# A minibinder on the helices of FlgN

The starting design, a 65-residue minibinder, lays its long first helix across the flagellar export chaperone FlgN from an unclassified Marinobacterium. All structures and outcomes here come from computation rather than experiment.

Target: MANFSEQLNQANSSIDELYSLLQSEFAALTDQDLNRFQEVQPIKLTLLNNIKQFDQHKTRFITEASNPNKSEVSIEKLLSDEQKIAWSHFLSQLKACDELHRKIDQYLSQKIKTTNAILEILQVNKSHSATQLYDEFGTSKLSTIGNKISEA

Starting design: MSSPFSFFPDIEIIKIQKWYYKYLRGPDRKEAKQLREILRSAYFDSDDDEVREAIEEIEEEEEEE

Folding the sequences together gives this model.
């Protein structure tokens, strides 16, 4: 069984790779490269499982190192100076991954809302002018809708 | 690359919508929640007050509807 230092180093390797993977995931979304986005998902799951296993080991490490009478032991009090540096890196990267994944989720939500809005406007415009659709979305962000207006 | 859509992209928009919806509301999205839980666990065990405050702020936003 690997000691905590080795587990932390492995977790840092996994979290660093996850961050790079999430950057690739976001780029795939903005480029509308759906194949690349799909290819990312199983690799992301593997990395997340590695990090989850480390989180479970961390919890056991704290529990086994703690006296039952110690109620508020931070992990930093159990770590060497070298381990504290590695732990601080893990926290920083974990936060960065969370922030980037939230950005990805927000982008997905926005795309769904935009797609729903377009479909609703197309239903309304079955007997109406396409000019109304153009005004609501503007030309720079909705070139697909702008093309529809110019042809109608 | 950016795709110049033609005049009537209904079928493509619907395909893209179903594809995005799969990843927002499907099993794959559970991994984002898992990441958030790991973050909360790590910060709960740590002395980083600035990060703890950021998580509490996010949790308050998620609880408000």
């Amino acid at each position: 069984m690997a000691n905590f230092s080795e587990q932390l180093n492995q977790a840092n390797s996994s979290i660093d790779e996850l961050y790079s993977l999430l950057q690739s995931e976001f780029a795939a979304l903005t480029d509308q490269d759906l194949n690349r986005f799909q290819e990312v998902q199983p690799i992301k799951l593997t990395l997340l499982n590695n990090i989850k296993q480390f989180d479970q080991h961390k919890t056991r490490f704290i529990t086994e190192a703690s006296n039952p009478n110690k109620s508020e032991v931070s992990i930093e009090k159990l770590l060497s100076d070298e381990q504290k540096i590695a732990w601080s890196h893990f926290l920083s990267q974990l936060k960065a991954c969370d922030e980037l994944h939230r950005k990805i989720d927000q982008y997905l939500s926005q795309k769904i809302k935009t797609t729903n809005a377009i479909l609703e406007i197309l239903q309304v415009n079955k007997s109406h002018s396409a000019t109304q659709l153009y005004d609501e979305f503007g030309t720079s962000k909705l070139s697909t809708i702008g093309n529809k207006i110019s042809e109608a | 690359m950016s795709s110049p859509f033609s005049f009537f992209p209904d079928i493509e928009i619907i395909k893209i919508q179903k594809w995005y919806y799969k990843y927002l509301r499907g099993p794959d999205r559970k991994e984002a929640k898992q990441l958030r839980e790991i973050l909360r666990s790590a910060y709960f065990d740590s002395d980083d007050d600035e990060v703890r405050e950021a998580i509490e702020e996010i949790e308050e936003e998620e609880e408000e509807e």

The early part of the binder's helix covers target Leu29, Ile112 and Leu119. Its later part runs past target Leu48 and Leu94 toward Trp87. Each variant carries mutations in the binder and is compared with the incumbent, the best design so far.

## The middle and end of the first helix

Q: What do Glu31Gln and Arg36Met do together?

A: Computed binding goes down sharply, and no reliable pose emerges. Binder Glu31 lies against target Leu45 and Leu48, while binder Arg36 forms a salt bridge with target Asp98. Both charges disappear, so neither mutation can be blamed alone.

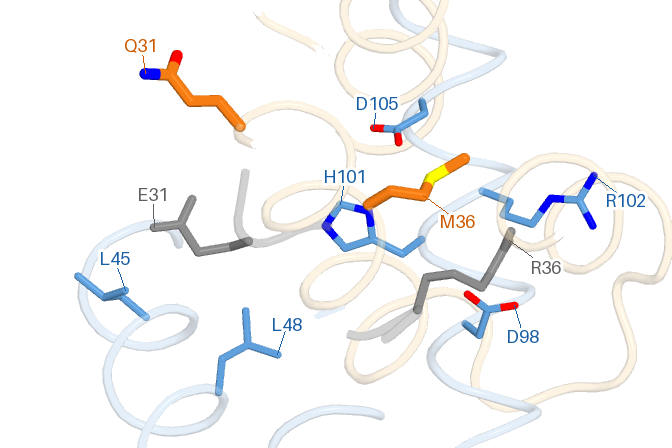
Arg36Met and Glu31Gln on the earlier pose near target Leu45, Leu48, Asp98 and Arg102, with old side chains gray, new ones orange and target residues blue. These views use one predicted model apiece and draw its polar contacts as dashes; the text counts only contacts that most of the models share.

Q: How does Ile38Pro with Ala42Gln fare?

A: The pair is expected to hurt badly. Binder Ile38 nestles among target Ile51, Lys52, Asp55 and Leu94, and binder Ala42 meets target Trp87. The variant cannot be placed with confidence. Proline may disrupt the helix, and glutamine may crowd the tryptophan.

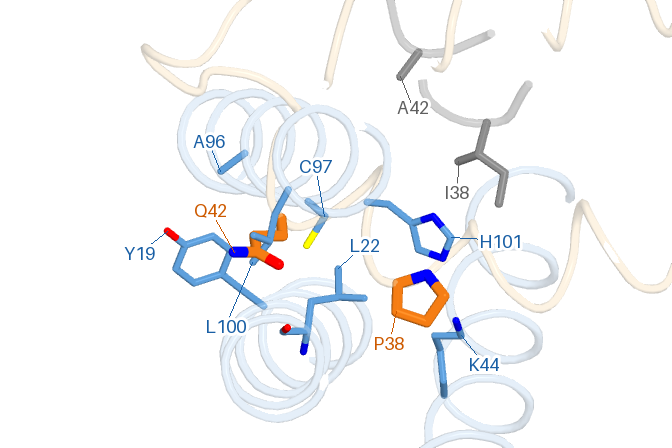
Ile38Pro and Ala42Gln on the earlier pose, with target Lys44, Cys97 and His101.

Q: What about Arg36Asn alone?

A: Computed binding goes down, and the pose becomes uncertain. Short, neutral asparagine cannot replace the salt bridge to target Asp98. That pairing probably outweighs the arginine's repulsion from nearby target Arg102.

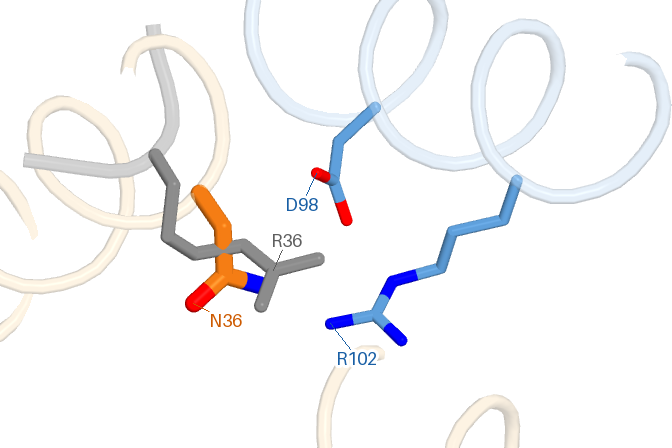
Arg36Asn beside target Asp98 and Arg102.

Q: What follows from Leu24Tyr and Leu39Glu?

A: Computed binding drops steeply, leaving no dependable pose. Binder Leu24 rests on target Ile112, and binder Leu39 on target Leu94, Lys95 and Asp98. Tyrosine may be too bulky, or glutamate may be unwelcome between a leucine and another acid.

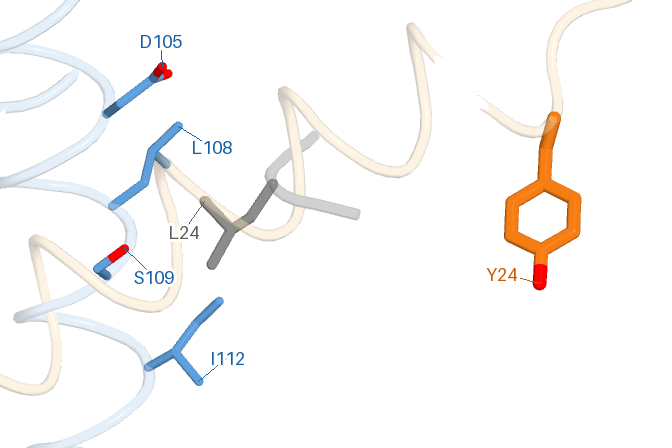
Leu24Tyr on the earlier pose, with target Asp105, Leu108 and Ile112.

Q: How does Arg36Phe with Asp45Asn compare?

A: It is expected to hurt greatly, and its placement is unresolved. The mutations remove salt bridges to target Asp98 and Lys58, respectively. The result fits a need for arginine at binder position 36, though the second mutation may contribute. The starting design remains the incumbent.

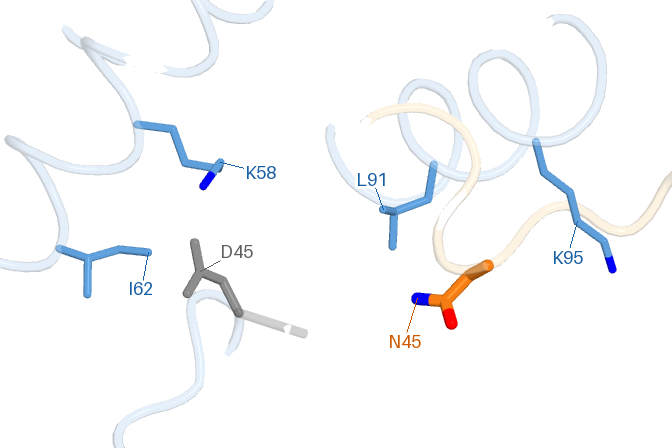
Asp45Asn on the earlier pose, with target Lys58 and Ile62.

## The early helix and the interface edges

Q: What happens with Trp19Glu and Gln34Asp?

A: Computed binding goes up, and this variant becomes the incumbent. Binder Trp19 covered target Leu29, Leu34, Phe37 and Gln38, whereas the glutamate makes no lasting contact. Further along the helix, binder Gln34 only grazed target Lys52, but aspartate forms a salt bridge with it.

The pose shifts, bringing binder Ile11 onto target Leu122 and binder Ile14 onto target Ile118. The new charge pair and the repositioning may both help, but the mutations are not tested separately.

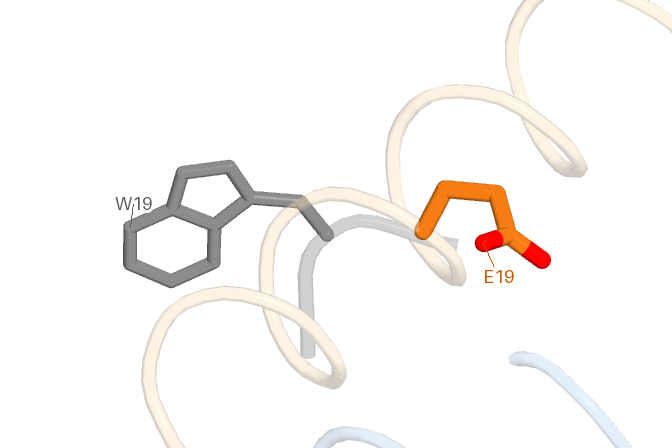
Trp19Glu with the old binder laid onto the new pose, where no target residue is close enough to be drawn.

Q: Where do Ile11Met and Ser46Glu lead?

A: Computed binding goes far down, with no trustworthy pose. Binder Ile11 touches target Leu122, and Ser46, in the loop after the binder's first helix, hydrogen-bonds to target Glu76. Glutamate there would set acid against acid, a plausible cause, although methionine may also fit poorly.

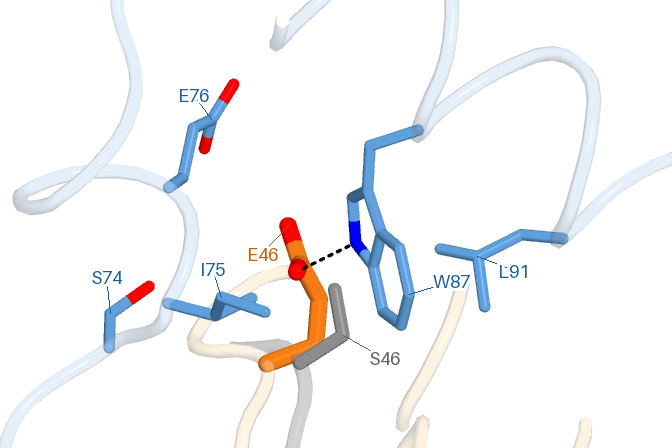
Ser46Glu near target Ser74, Glu76 and Trp87.

Q: What is the effect of Gln17Ala with Arg29Ala?

A: These helix mutations are expected to hurt severely, and the model finds no convincing arrangement. Binder Gln17 only brushes target Thr115, but binder Arg29 forms a salt bridge with target Asp105. Alanine can supply neither polar group, and losing that bridge may matter.

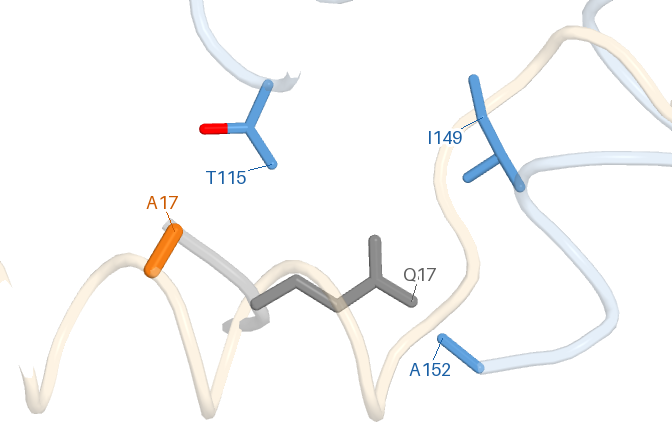
Gln17Ala on the earlier pose, with target Thr115, Ile149 and Ala152.

Q: And Phe7Met with Ile14Trp?

A: A large fall in computed binding results, again without a secure pose. Phe7, in the binder's opening loop, has no persistent target contact. Binder Ile14 fits against target Thr115, Ile118 and Leu119, where tryptophan may be too large.

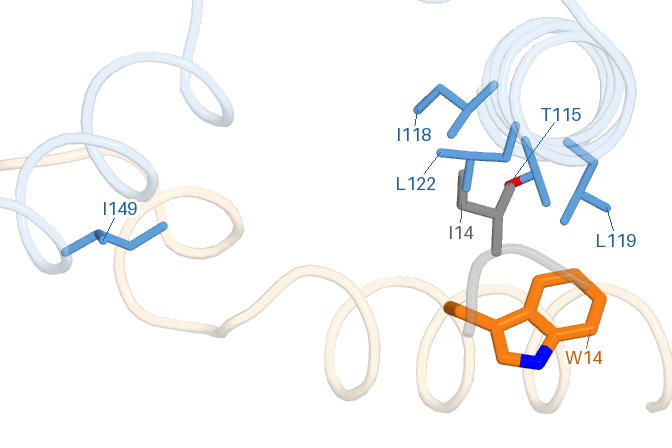
Ile14Trp among target Thr115, Ile118, Leu119 and Leu122.

## The face toward target Lys44 and His101, and its flanks

Q: What does Asp28Leu do?

A: It is expected to help, and the variant takes over as incumbent. Binder Asp28, midway along the first helix, had a salt bridge to target Lys44 and a hydrogen bond to target His101, but sat near the like charge of target Glu25. Leucine instead rests against target His101 and Asp105.

Relief from repulsion, plus nonpolar packing, plausibly repays the lost polar bonds. The pose shifts too: binder Gln17 gains a hydrogen bond to the backbone of target Ile112, while binder Ile11 leaves target Leu122.

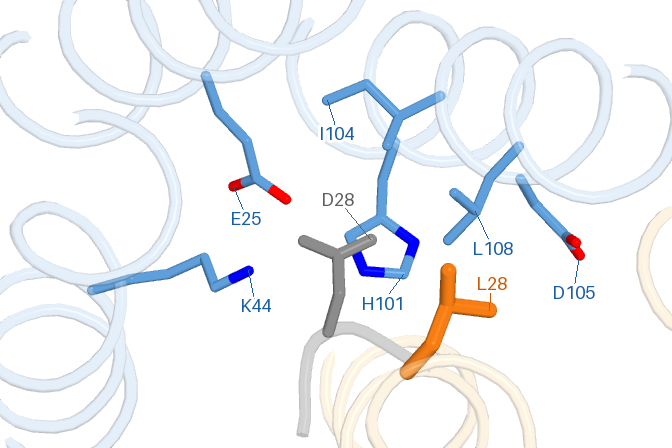
Asp28Leu among target Glu25, Lys44, His101 and Asp105.

Q: How do Glu31Leu and Glu61Arg fare?

A: Computed binding goes down. Leucine still touches target Lys44 and Leu48, but lacks glutamate's salt bridge to target Lys44 and hydrogen bond to target His101. In the binder's second helix, Glu61 just reached target Arg102, and arginine holds no contact. The pose shifts, and either charge change could be responsible.

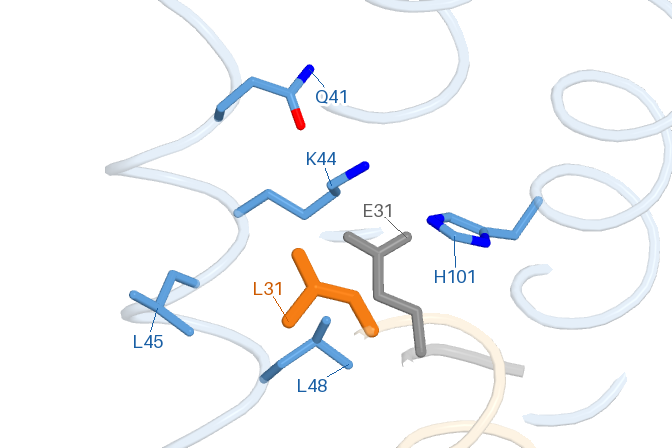
Glu31Leu beside target Lys44, Leu48 and His101.

Q: What comes of Met1Ser?

A: Computed binding is essentially unchanged, and the incumbent stays. Neither residue at the binder's N-terminus holds on to the target. Binder Asp34 loses its packing against target Lys52, with no evident cost.

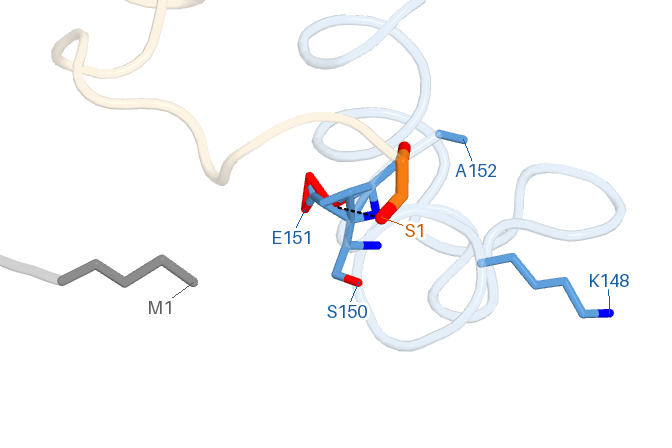
Met1Ser with the old binder laid onto the new pose, near target Lys148, Glu151 and Ala152.

Q: What about Glu31Pro with Glu65Met?

A: They are expected to hurt considerably. Proline lies against target Lys44, Leu45 and Leu48, but gives up the salt bridge and hydrogen bond, and may bend the helix. The binder's last residue stays clear of the target in either form, so suspicion falls on position 31.

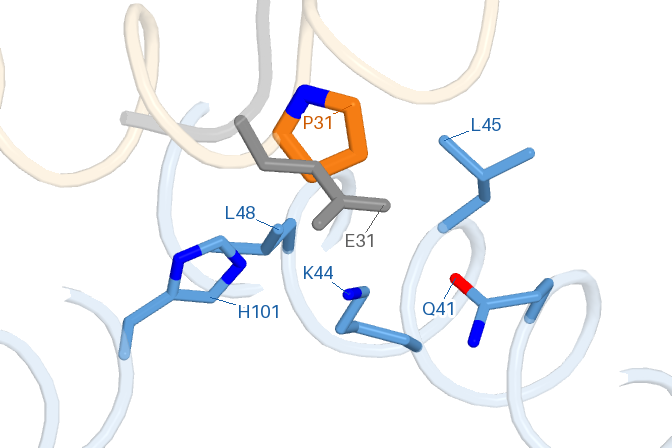
Glu31Pro beside target Lys44, Leu45, Leu48 and His101.

Q: How does Ala32Asn with Asp45Tyr turn out?

A: Computed binding holds about level, so the incumbent is kept. Asparagine, like alanine, only skims the surface around target His101. At the end of the helix, tyrosine gives up the salt bridge to target Lys58 but adds packing on target Thr59, keeping the contact with target Ile62 and the backbone hydrogen bond to target Ile75. The pose shifts, and packing may offset the lost charge.

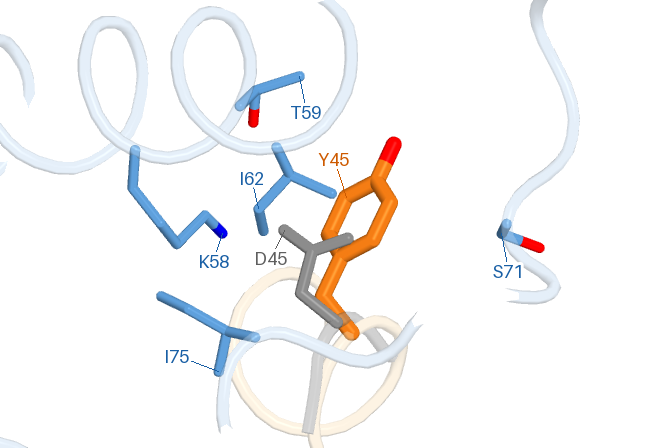
Asp45Tyr near target Lys58, Thr59, Ile62 and Ile75.

Q: What do Tyr21Lys and Ala32Val bring?

A: Computed binding goes up, making this the new incumbent. Lysine keeps tyrosine's contact with target Ile112, presumably through its hydrocarbon stem. Valine settles against target His101, which alanine scarcely reached.

Binder Tyr20 also gains a hydrogen bond to the backbone of target Leu29, while binder Glu31 loses its bond to target His101. Fuller packing is a plausible explanation, but the credit belongs to the pair.

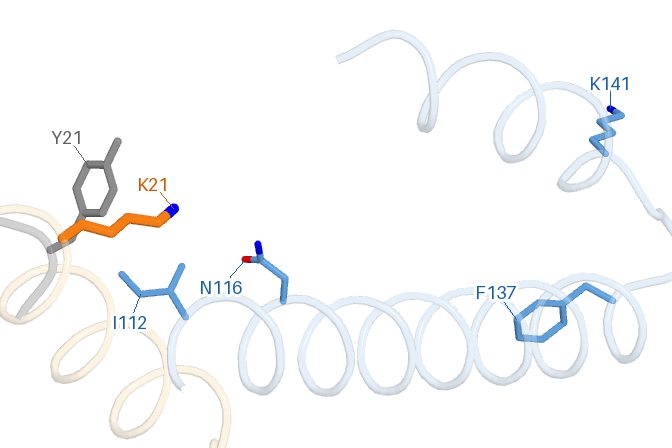
Tyr21Lys near target Ile112 and Asn116.

Q: What happens with Leu28Ile and Ala42Gln?

A: Computed binding goes down heavily. In a shifted pose, isoleucine leaves target Asp105 for target Lys44, Leu45 and Leu48. Glutamine keeps alanine's contact with target Trp87 and adds target Leu91, while binder Tyr20 and Tyr23 lose hydrogen bonds to target Leu29 and Glu25. Branching close to the backbone at position 28, or bulk at 42, may push the helix out of place.

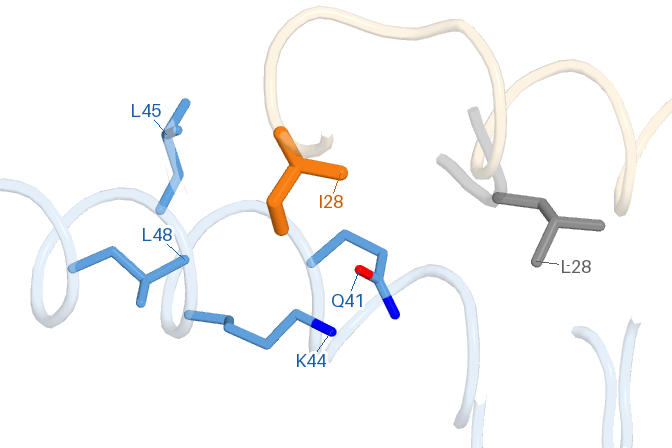
Leu28Ile with the old binder laid onto the new pose, near target Lys44, Leu45 and Leu48.

## The whole interface

The best design carries Trp19Glu, Tyr21Lys, Asp28Leu, Ala32Val and Gln34Asp. Its computed binding is far above that of the start, and its interface is predicted with confidence.

Final design: MSSPFSFFPDIEIIKIQKEYKKYLRGPLRKEVKDLREILRSAYFDSDDDEVREAIEEIEEEEEEE

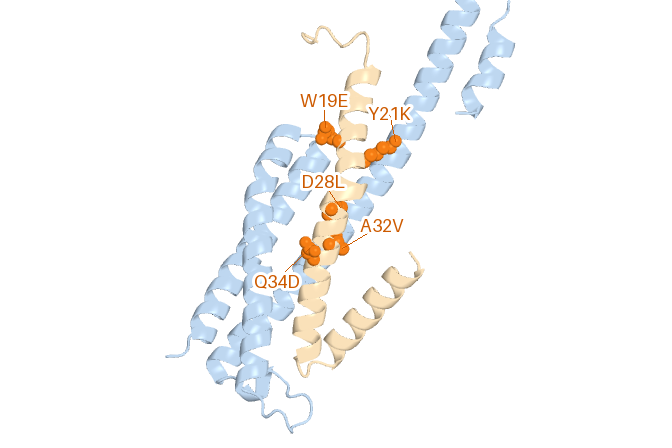
The final complex, with the target pale blue, the binder pale orange and side chains that differ from the start as orange spheres.

The predictions favor an unbroken helix with moderately sized nonpolar side chains: binder Ile14 on target Leu119, Leu24 and Leu28 by target Asp105, Val32 on target His101, and Leu35, Ile38 and Leu39 around target Leu94. Binder Tyr20 and Tyr23 add both packing and hydrogen bonds near target Leu29 and Glu25.

They also favor complementary charges, with binder Arg36 facing target Asp98, Glu31 facing target Lys44 and Asp34 facing target Lys52. Binder position 45 appears to accept either an acid or an aromatic ring, and position 1 seems to matter little.

The clearest things to avoid are an aspartate at binder position 28 and the loss of Arg36, each supported by a single mutation. Paired mutations argue more tentatively against proline in the helix, an uncharged residue at 31, extra bulk at 14, 24 or 42, and acids at 39 or 46, where the target already presents negative charge.